User: Which surface of the target, an ABM domain-containing protein, does this minibinder cover?

Target: MVIEYIRYQVELSGREAFLAAYTQAAAQLDASPYCLTYQLSECLEEAGQFILRIEWTSAGEHLDGFRKSDLFPAFFAHVKGFFTSIQEMRHYQFIPLHGKKEPAA

Starting binder: QKKKELAKEIKEIIKELIEILIEFKKRMKEPPPPEPPSSFDRYFHGSGHEDRNFQFIIRFLIEMLDSLEELREKLKKKQ

Predicted starting complex, target first:
Amino acid sequence: MVIEYIRYQVELSGREAFLAAYTQAAAQLDASPYCLTYQLSECLEEAGQFILRIEWTSAGEHLDGFRKSDLFPAFFAHVKGFFTSIQEMRHYQFIPLHGKKEPAA
Amino acid sequence: QKKKELAKEIKEIIKELIEILIEFKKRMKEPPPPEPPSSFDRYFHGSGHEDRNFQFIIRFLIEMLDSLEELREKLKKKQ
């Protein structure tokens, strides 16, 4: 399992368009059997900074199963206007140190 | 026919990715603003971190271009 982190700086005037674009692009992530999860978060300290976290089954399946499939052109068509907003893109090996708790009611 | 339409769409996406790649290469070549007045600030605001981030983005964009060209070639090989 590999974790992809993409950090964006989005001008506040483009914030709603950014969110709408990634909401639409989520359909291509949902359609991929190699995308396990995706999460979009906005920085509390700096409005307009976003981080997209995607869990892929493996680096090879991300490449061969998503980027080399017809899902990627469809994904790109939604989000291409924000590619120049990327400030950082990195891939991390999953380390099996994790925990999860149920949220309080 | 769908394969021909997808191959044309991928060709346009490749052109768009190339424009994005050119933009990131421009950002790497532009000098940063003058350095902060202290050596301490230089440790935390060194241009090396920004260049490395753009280097990784450029590398990934090149990988995306290679992947799209491979997909486009597969679609054309049905001839």

Model: It covers a hydrophobic patch formed by the target's Phe72, Pro73, Phe76, Phe83 and Met89, bordered by Arg67, Lys68 and Lys80. The binder's first and third helices make the contacts. All structures and outcomes here are computed, and none has been measured.

User: What happens to the binder with lysine in place of Pro32, arginine in place of Asn53 and methionine in place of Leu61?

Model: This mutant ranks far worse, with no reliable placement on the target. Asn53 had hydrogen-bonded to target Arg90 and Leu61 had touched target Phe83, while Pro32 lay in a loop without lasting contact. No single mutation can be blamed.

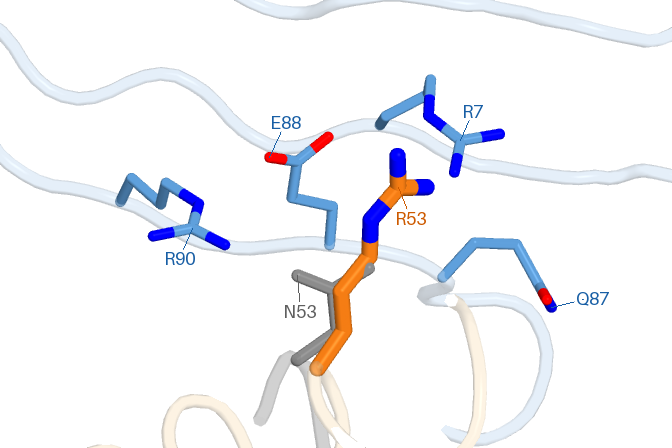
Arginine (orange) in place of Asn53 (gray), with target Gln87, Glu88 and Arg90 (blue). Only one of the repeated predictions is pictured each time, with dashes for its possible hydrogen bonds; a bond that most other predictions lack is treated as absent in the text.

User: And leucine in place of Phe60, valine in place of Ser67 and tyrosine in place of Leu68?

Model: The predicted effect is strongly negative, and the pose is uncertain. These third-helix positions had met target residues including Met89, Lys68 and Phe72, respectively. Tyrosine's hydroxyl may suit the hydrophobic patch poorly.

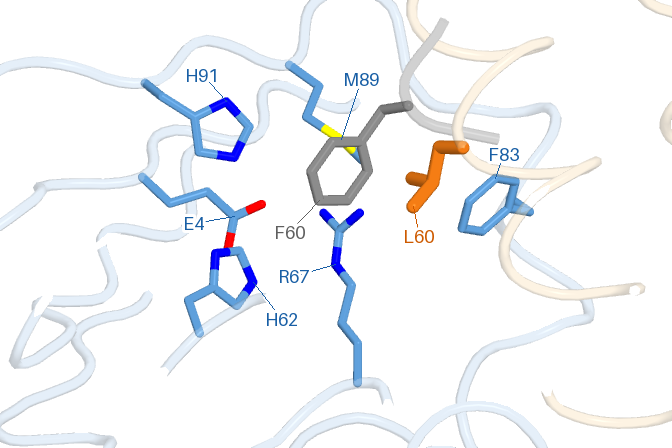
Leucine in place of Phe60, near target His62, Arg67, Met89 and His91.

User: What about arginine in place of Asn53, threonine in place of Phe60 and leucine in place of Ser67?

Model: It ranks far worse. Threonine probably cannot span target His62, Arg67, Met89 and His91 as Phe60 does, but no dependable pose supports that explanation.

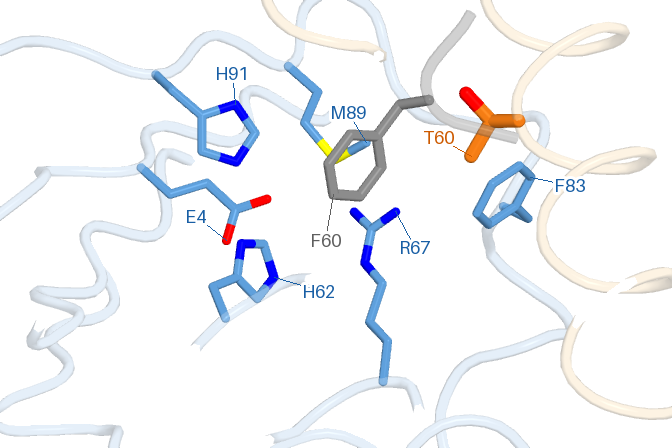
Threonine in place of Phe60, near target His62, Arg67, Met89 and His91.

User: Glycine in place of Leu17, arginine in place of Asn53, glutamate in place of Phe60 and methionine in place of Leu61?

Model: This ranks better and becomes the parent sequence. The binder shifts, and Glu60 replaces aromatic packing with a salt bridge to target Arg67, a plausible benefit. Arg53 meets target Gln87, Met61 keeps target Phe83, and Gly17 largely gives up leucine's packing. Arg53 and Met61 also appear in a poorer mutant, so context seems to matter.

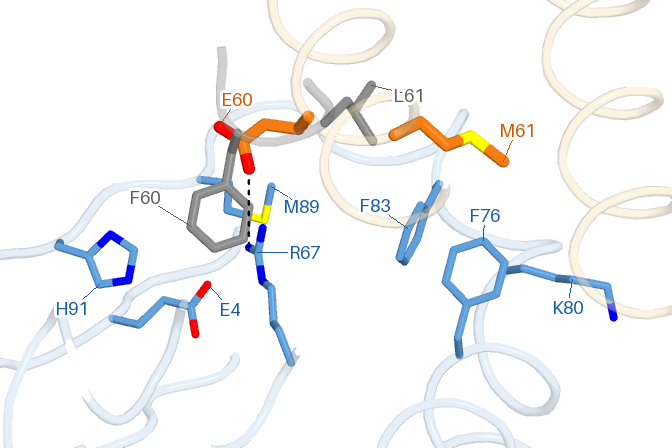
Glutamate in place of Phe60 and methionine in place of Leu61, near target Arg67, Phe83 and Met89.

User: Leucine in place of Ile57, tyrosine in place of Glu63 and aspartate in place of Ser67?

Model: The predicted effect is positive, and all three join the parent sequence. Leu57 rests against target Phe83 and Ile86, which isoleucine only grazed. Asp67 takes over Glu60's salt bridge to target Arg67, Met61 gains target Phe76, and position 63 stays peripheral. Closer packing and charge pairing may both contribute.

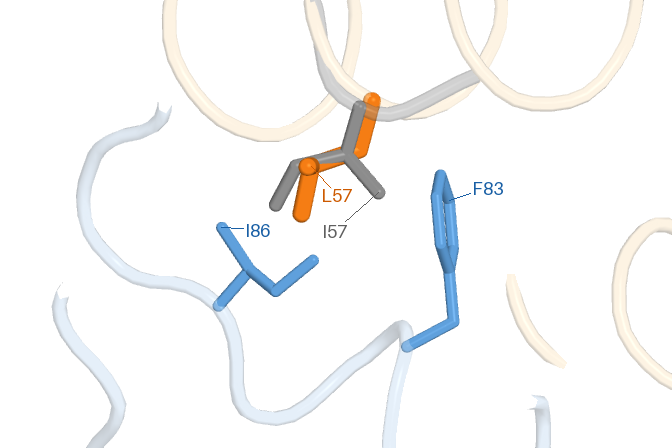
Leucine in place of Ile57, beside target Phe83 and Ile86.

User: Tyrosine in place of Ile10, methionine in place of Phe56, glutamate in place of Leu57 and phenylalanine in place of Met64?

Model: The mutant ranks far worse and has no trustworthy pose. Glutamate would bring charge into Leu57's hydrophobic site. A rigid ring may also crowd the space Met64 fills among target Arg67, Phe72, Phe76, Phe83 and Met89.

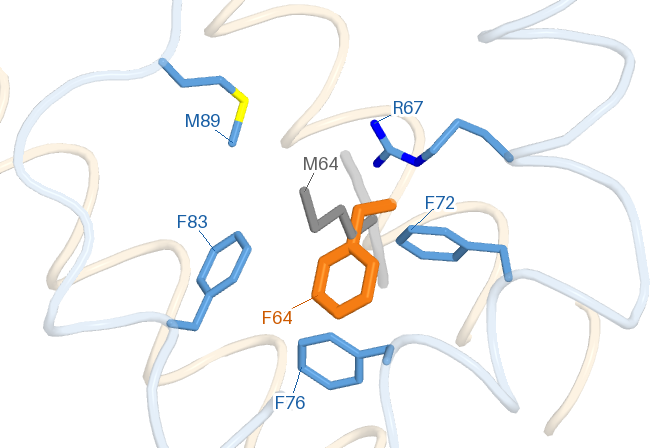
Phenylalanine in place of Met64, among target Phe72, Phe76 and Phe83.

User: How about lysine in place of Leu6, isoleucine in place of Leu57, and phenylalanine in place of both Met64 and Asp67?

Model: The predicted effect is sharply negative, leaving the placement unresolved. Phenylalanine cannot keep Asp67's salt bridge to target Arg67, and crowding at binder position 64 is again possible.

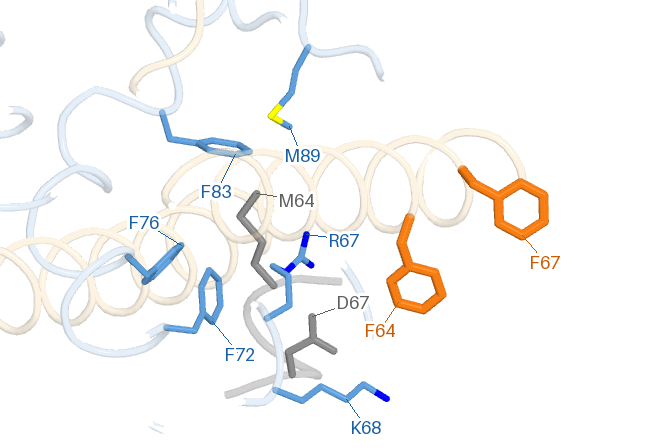
Phenylalanine in place of Met64 and Asp67, overlaid on the parent pose near target Arg67 and Phe72.

User: Aspartate in place of both Glu16 and Glu60, isoleucine in place of Pro37 and alanine in place of Leu71?

Model: That ranks far worse, without a clear pose. Shorter side chains may fail to reach target Lys80 from position 16, target Phe83 and Met89 from 60, and target Pro73 from 71.

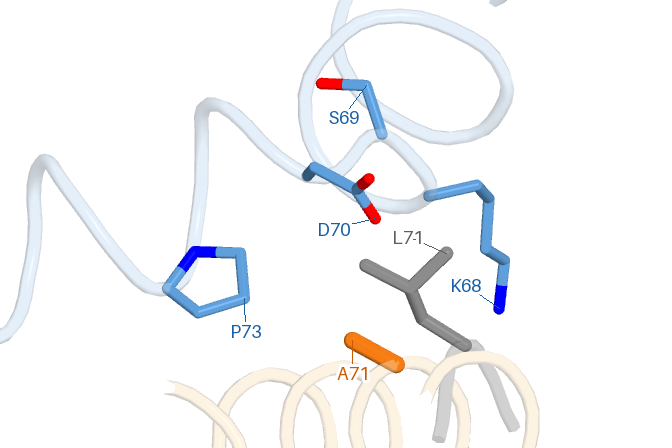
Alanine in place of Leu71, near target Pro73.

User: Tyrosine in place of Ile10, arginine in place of Glu16, proline in place of Leu57 and methionine in place of Asp67?

Model: Here the predicted effect is strongly negative, and the docking is uncertain. The acids that paired with target Lys80 and Arg67 are gone, and proline probably disrupts the binder's third helix.

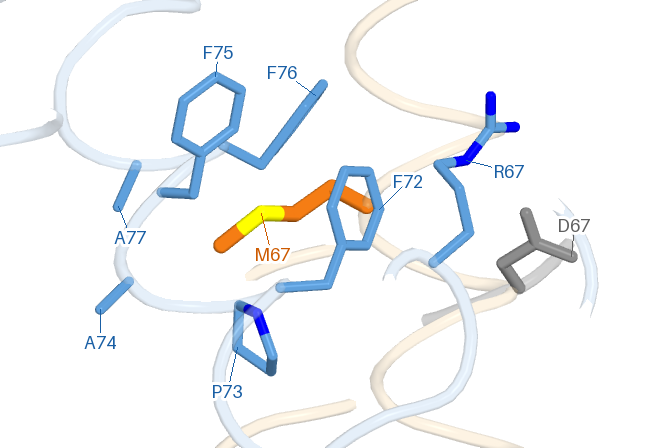
Methionine in place of Asp67, overlaid on the parent pose near target Arg67 and Phe72.

User: Aspartate in place of Ile13, tryptophan in place of Phe56 and isoleucine in place of Met64?

Model: It ranks far worse. In a shifted pose, Asp13 pairs with target Lys80 but loses target Pro73 and Ala77, while Ile64 retains only target Phe72 and Phe76. Trp56 reaches more of the target, apparently without making up for the thinner central packing.

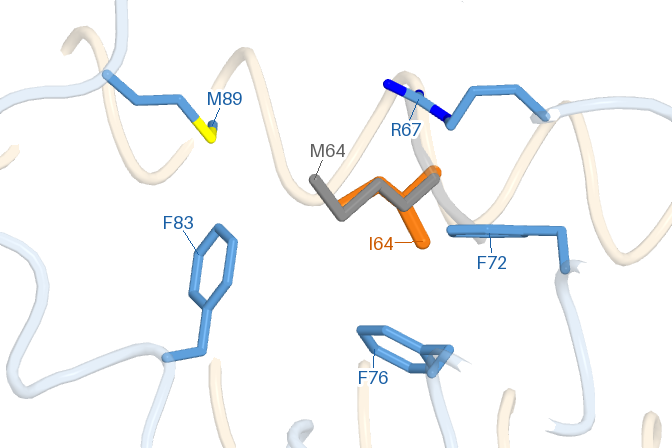
Isoleucine in place of Met64, among target Phe72, Phe76 and Phe83.

User: What of aspartate in place of Ile13, arginine in place of Lys26 and alanine in place of Pro31?

Model: The predicted effect is large and negative. Only position 13 contacts the target steadily, making it the likeliest cause. Its salt bridge to target Lys80 seems a poor exchange for hydrophobic contact with target Pro73 and Ala77.

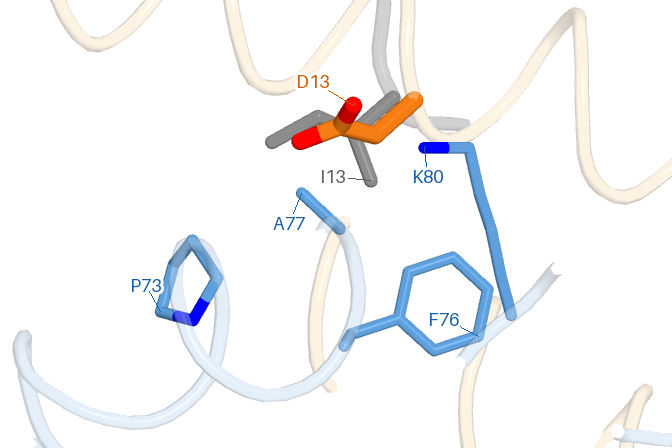
Aspartate in place of Ile13, near target Pro73, Phe76, Ala77 and Lys80.

User: Tyrosine in place of Ile13, glutamine in place of Arg27, glutamate in place of Asp67 and asparagine in place of Leu71?

Model: This ranks far worse and cannot be placed reliably. Ile13 and Leu71 had both touched target Pro73, where bulkier or polar replacements may fit badly. Arg27's hydrogen bond to target Thr84 is also at risk.

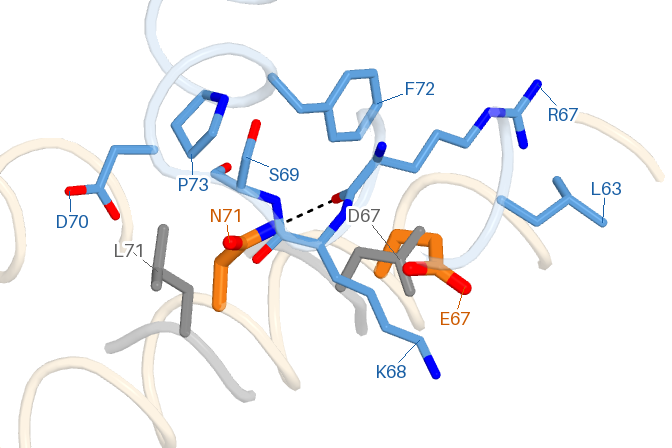
Asparagine in place of Leu71 and glutamate in place of Asp67, near target Arg67 and Pro73.

User: Asparagine in place of Gln1, alanine in place of Lys11, aspartate in place of Ile13 and glycine in place of Asp41?

Model: It ranks worse than the parent sequence. Asp13 keeps target Phe76 and Ala77 but loses target Pro73, and the other mutations lie outside the interface. Every Asp13 mutant loses that proline contact, suggesting it matters.

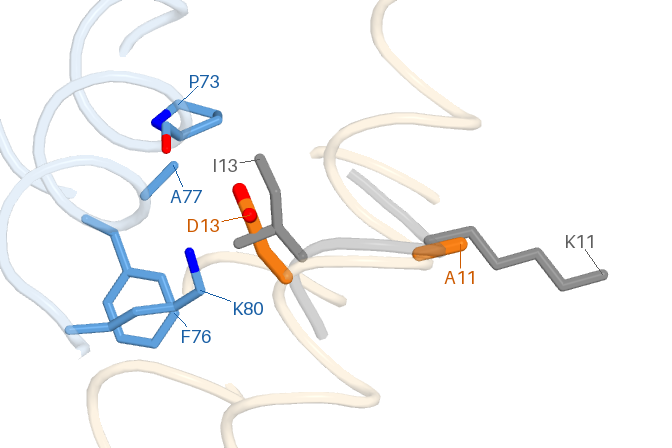
Aspartate in place of Ile13 and alanine in place of Lys11, with target Pro73, Phe76 and Ala77.

User: Tyrosine in place of Leu6, histidine in place of Pro37, asparagine in place of Arg53 and tryptophan in place of Tyr63?

Model: The predicted effect is strongly negative. Arg53's hydrogen bonds to the target backbone at Thr84 and Ile86 give way to asparagine's at target Gln87. That loss may outweigh Tyr6 reaching target Pro73 and Trp63 reaching target Leu63.

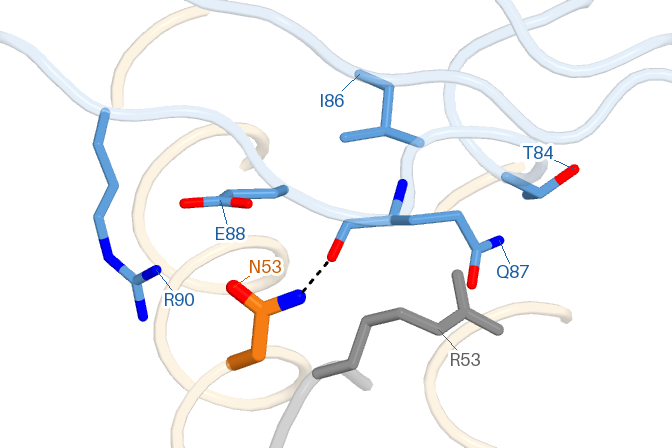
Asparagine in place of Arg53, near target Thr84, Ile86 and Gln87.

User: Threonine in place of Arg27, serine in place of Arg53 and isoleucine in place of Phe56?

Model: This mutant ranks far worse. Thr27 loses target Thr84, Ser53 bonds to target Arg90 instead, and Ile56 only brushes target Met89. The binder shifts and sheds some contact with target Phe76, so these edge residues may help position the core.

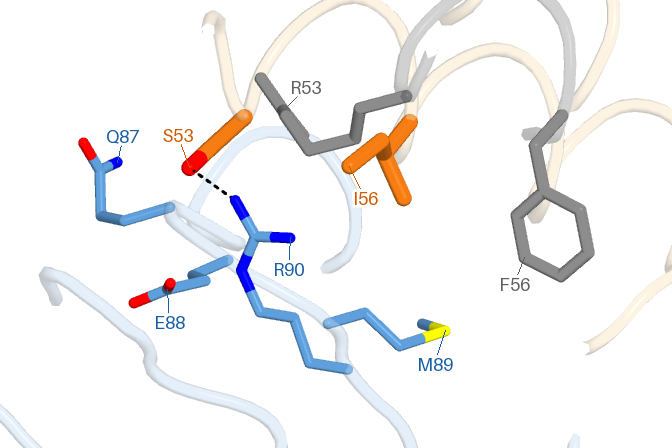
Serine in place of Arg53 and isoleucine in place of Phe56, near target Met89 and Arg90, with the parent overlaid on the new pose.

User: Tryptophan in place of Glu16, asparagine in place of Phe24, tyrosine in place of Met64 and valine in place of Leu68?

Model: The predicted effect is heavily negative, with no convincing pose. Tryptophan cannot form Glu16's salt bridge, tyrosine may crowd the centre, and valine may fall short of Leu68's partners, target Phe72, Pro73 and Phe76.

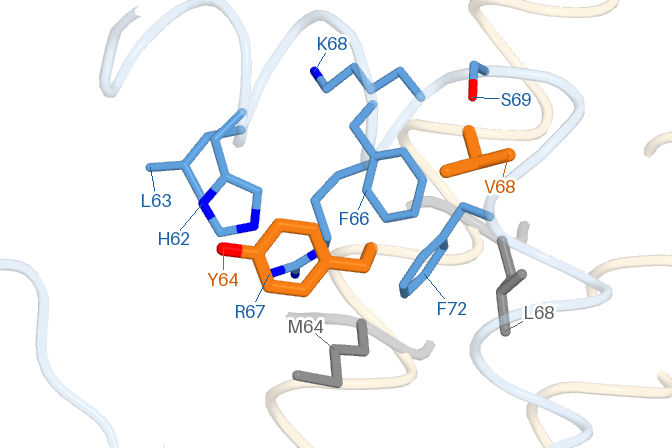
Tyrosine in place of Met64 and valine in place of Leu68, overlaid on the parent pose near target Arg67 and Phe72.

User: Which design ranks best overall?

Model: The parent sequence carrying Gly17, Arg53, Leu57, Glu60, Met61, Tyr63 and Asp67, which ranks far better than the start and has a confidently predicted interface.

Final binder: QKKKELAKEIKEIIKEGIEILIEFKKRMKEPPPPEPPSSFDRYFHGSGHEDRRFQFLIREMIYMLDDLEELREKLKKKQ

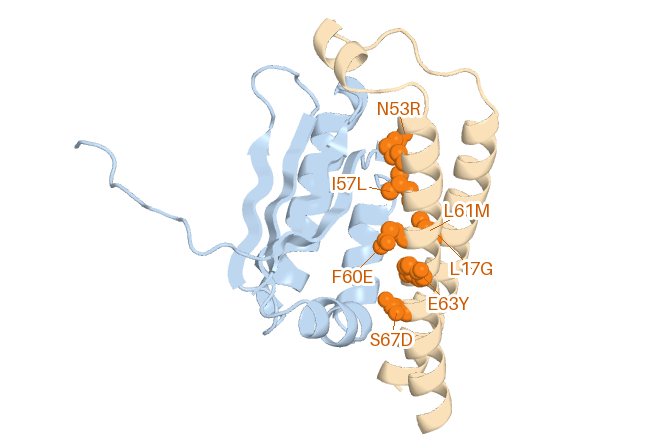
The final complex, with the target pale blue, the binder pale orange and changed side chains as orange spheres.

User: What does this target want from a binder?

Model: The predictions favor aliphatic or flexible hydrophobic side chains over its phenylalanine-rich patch: binder Ile13, Leu57, Met61, Met64 and Leu68. Around these, they favor acids at binder positions 16, 67 and 70, facing target Lys80, Arg67 and Lys68, and arginines at 27 and 53 donating hydrogen bonds around target Thr84.

Because the mutations come in groups, individual preferences remain inferences. On the binder, the predictions argue against aspartate at 13, charge or proline at 57, aromatic or branched residues at 64, and shortening either arginine.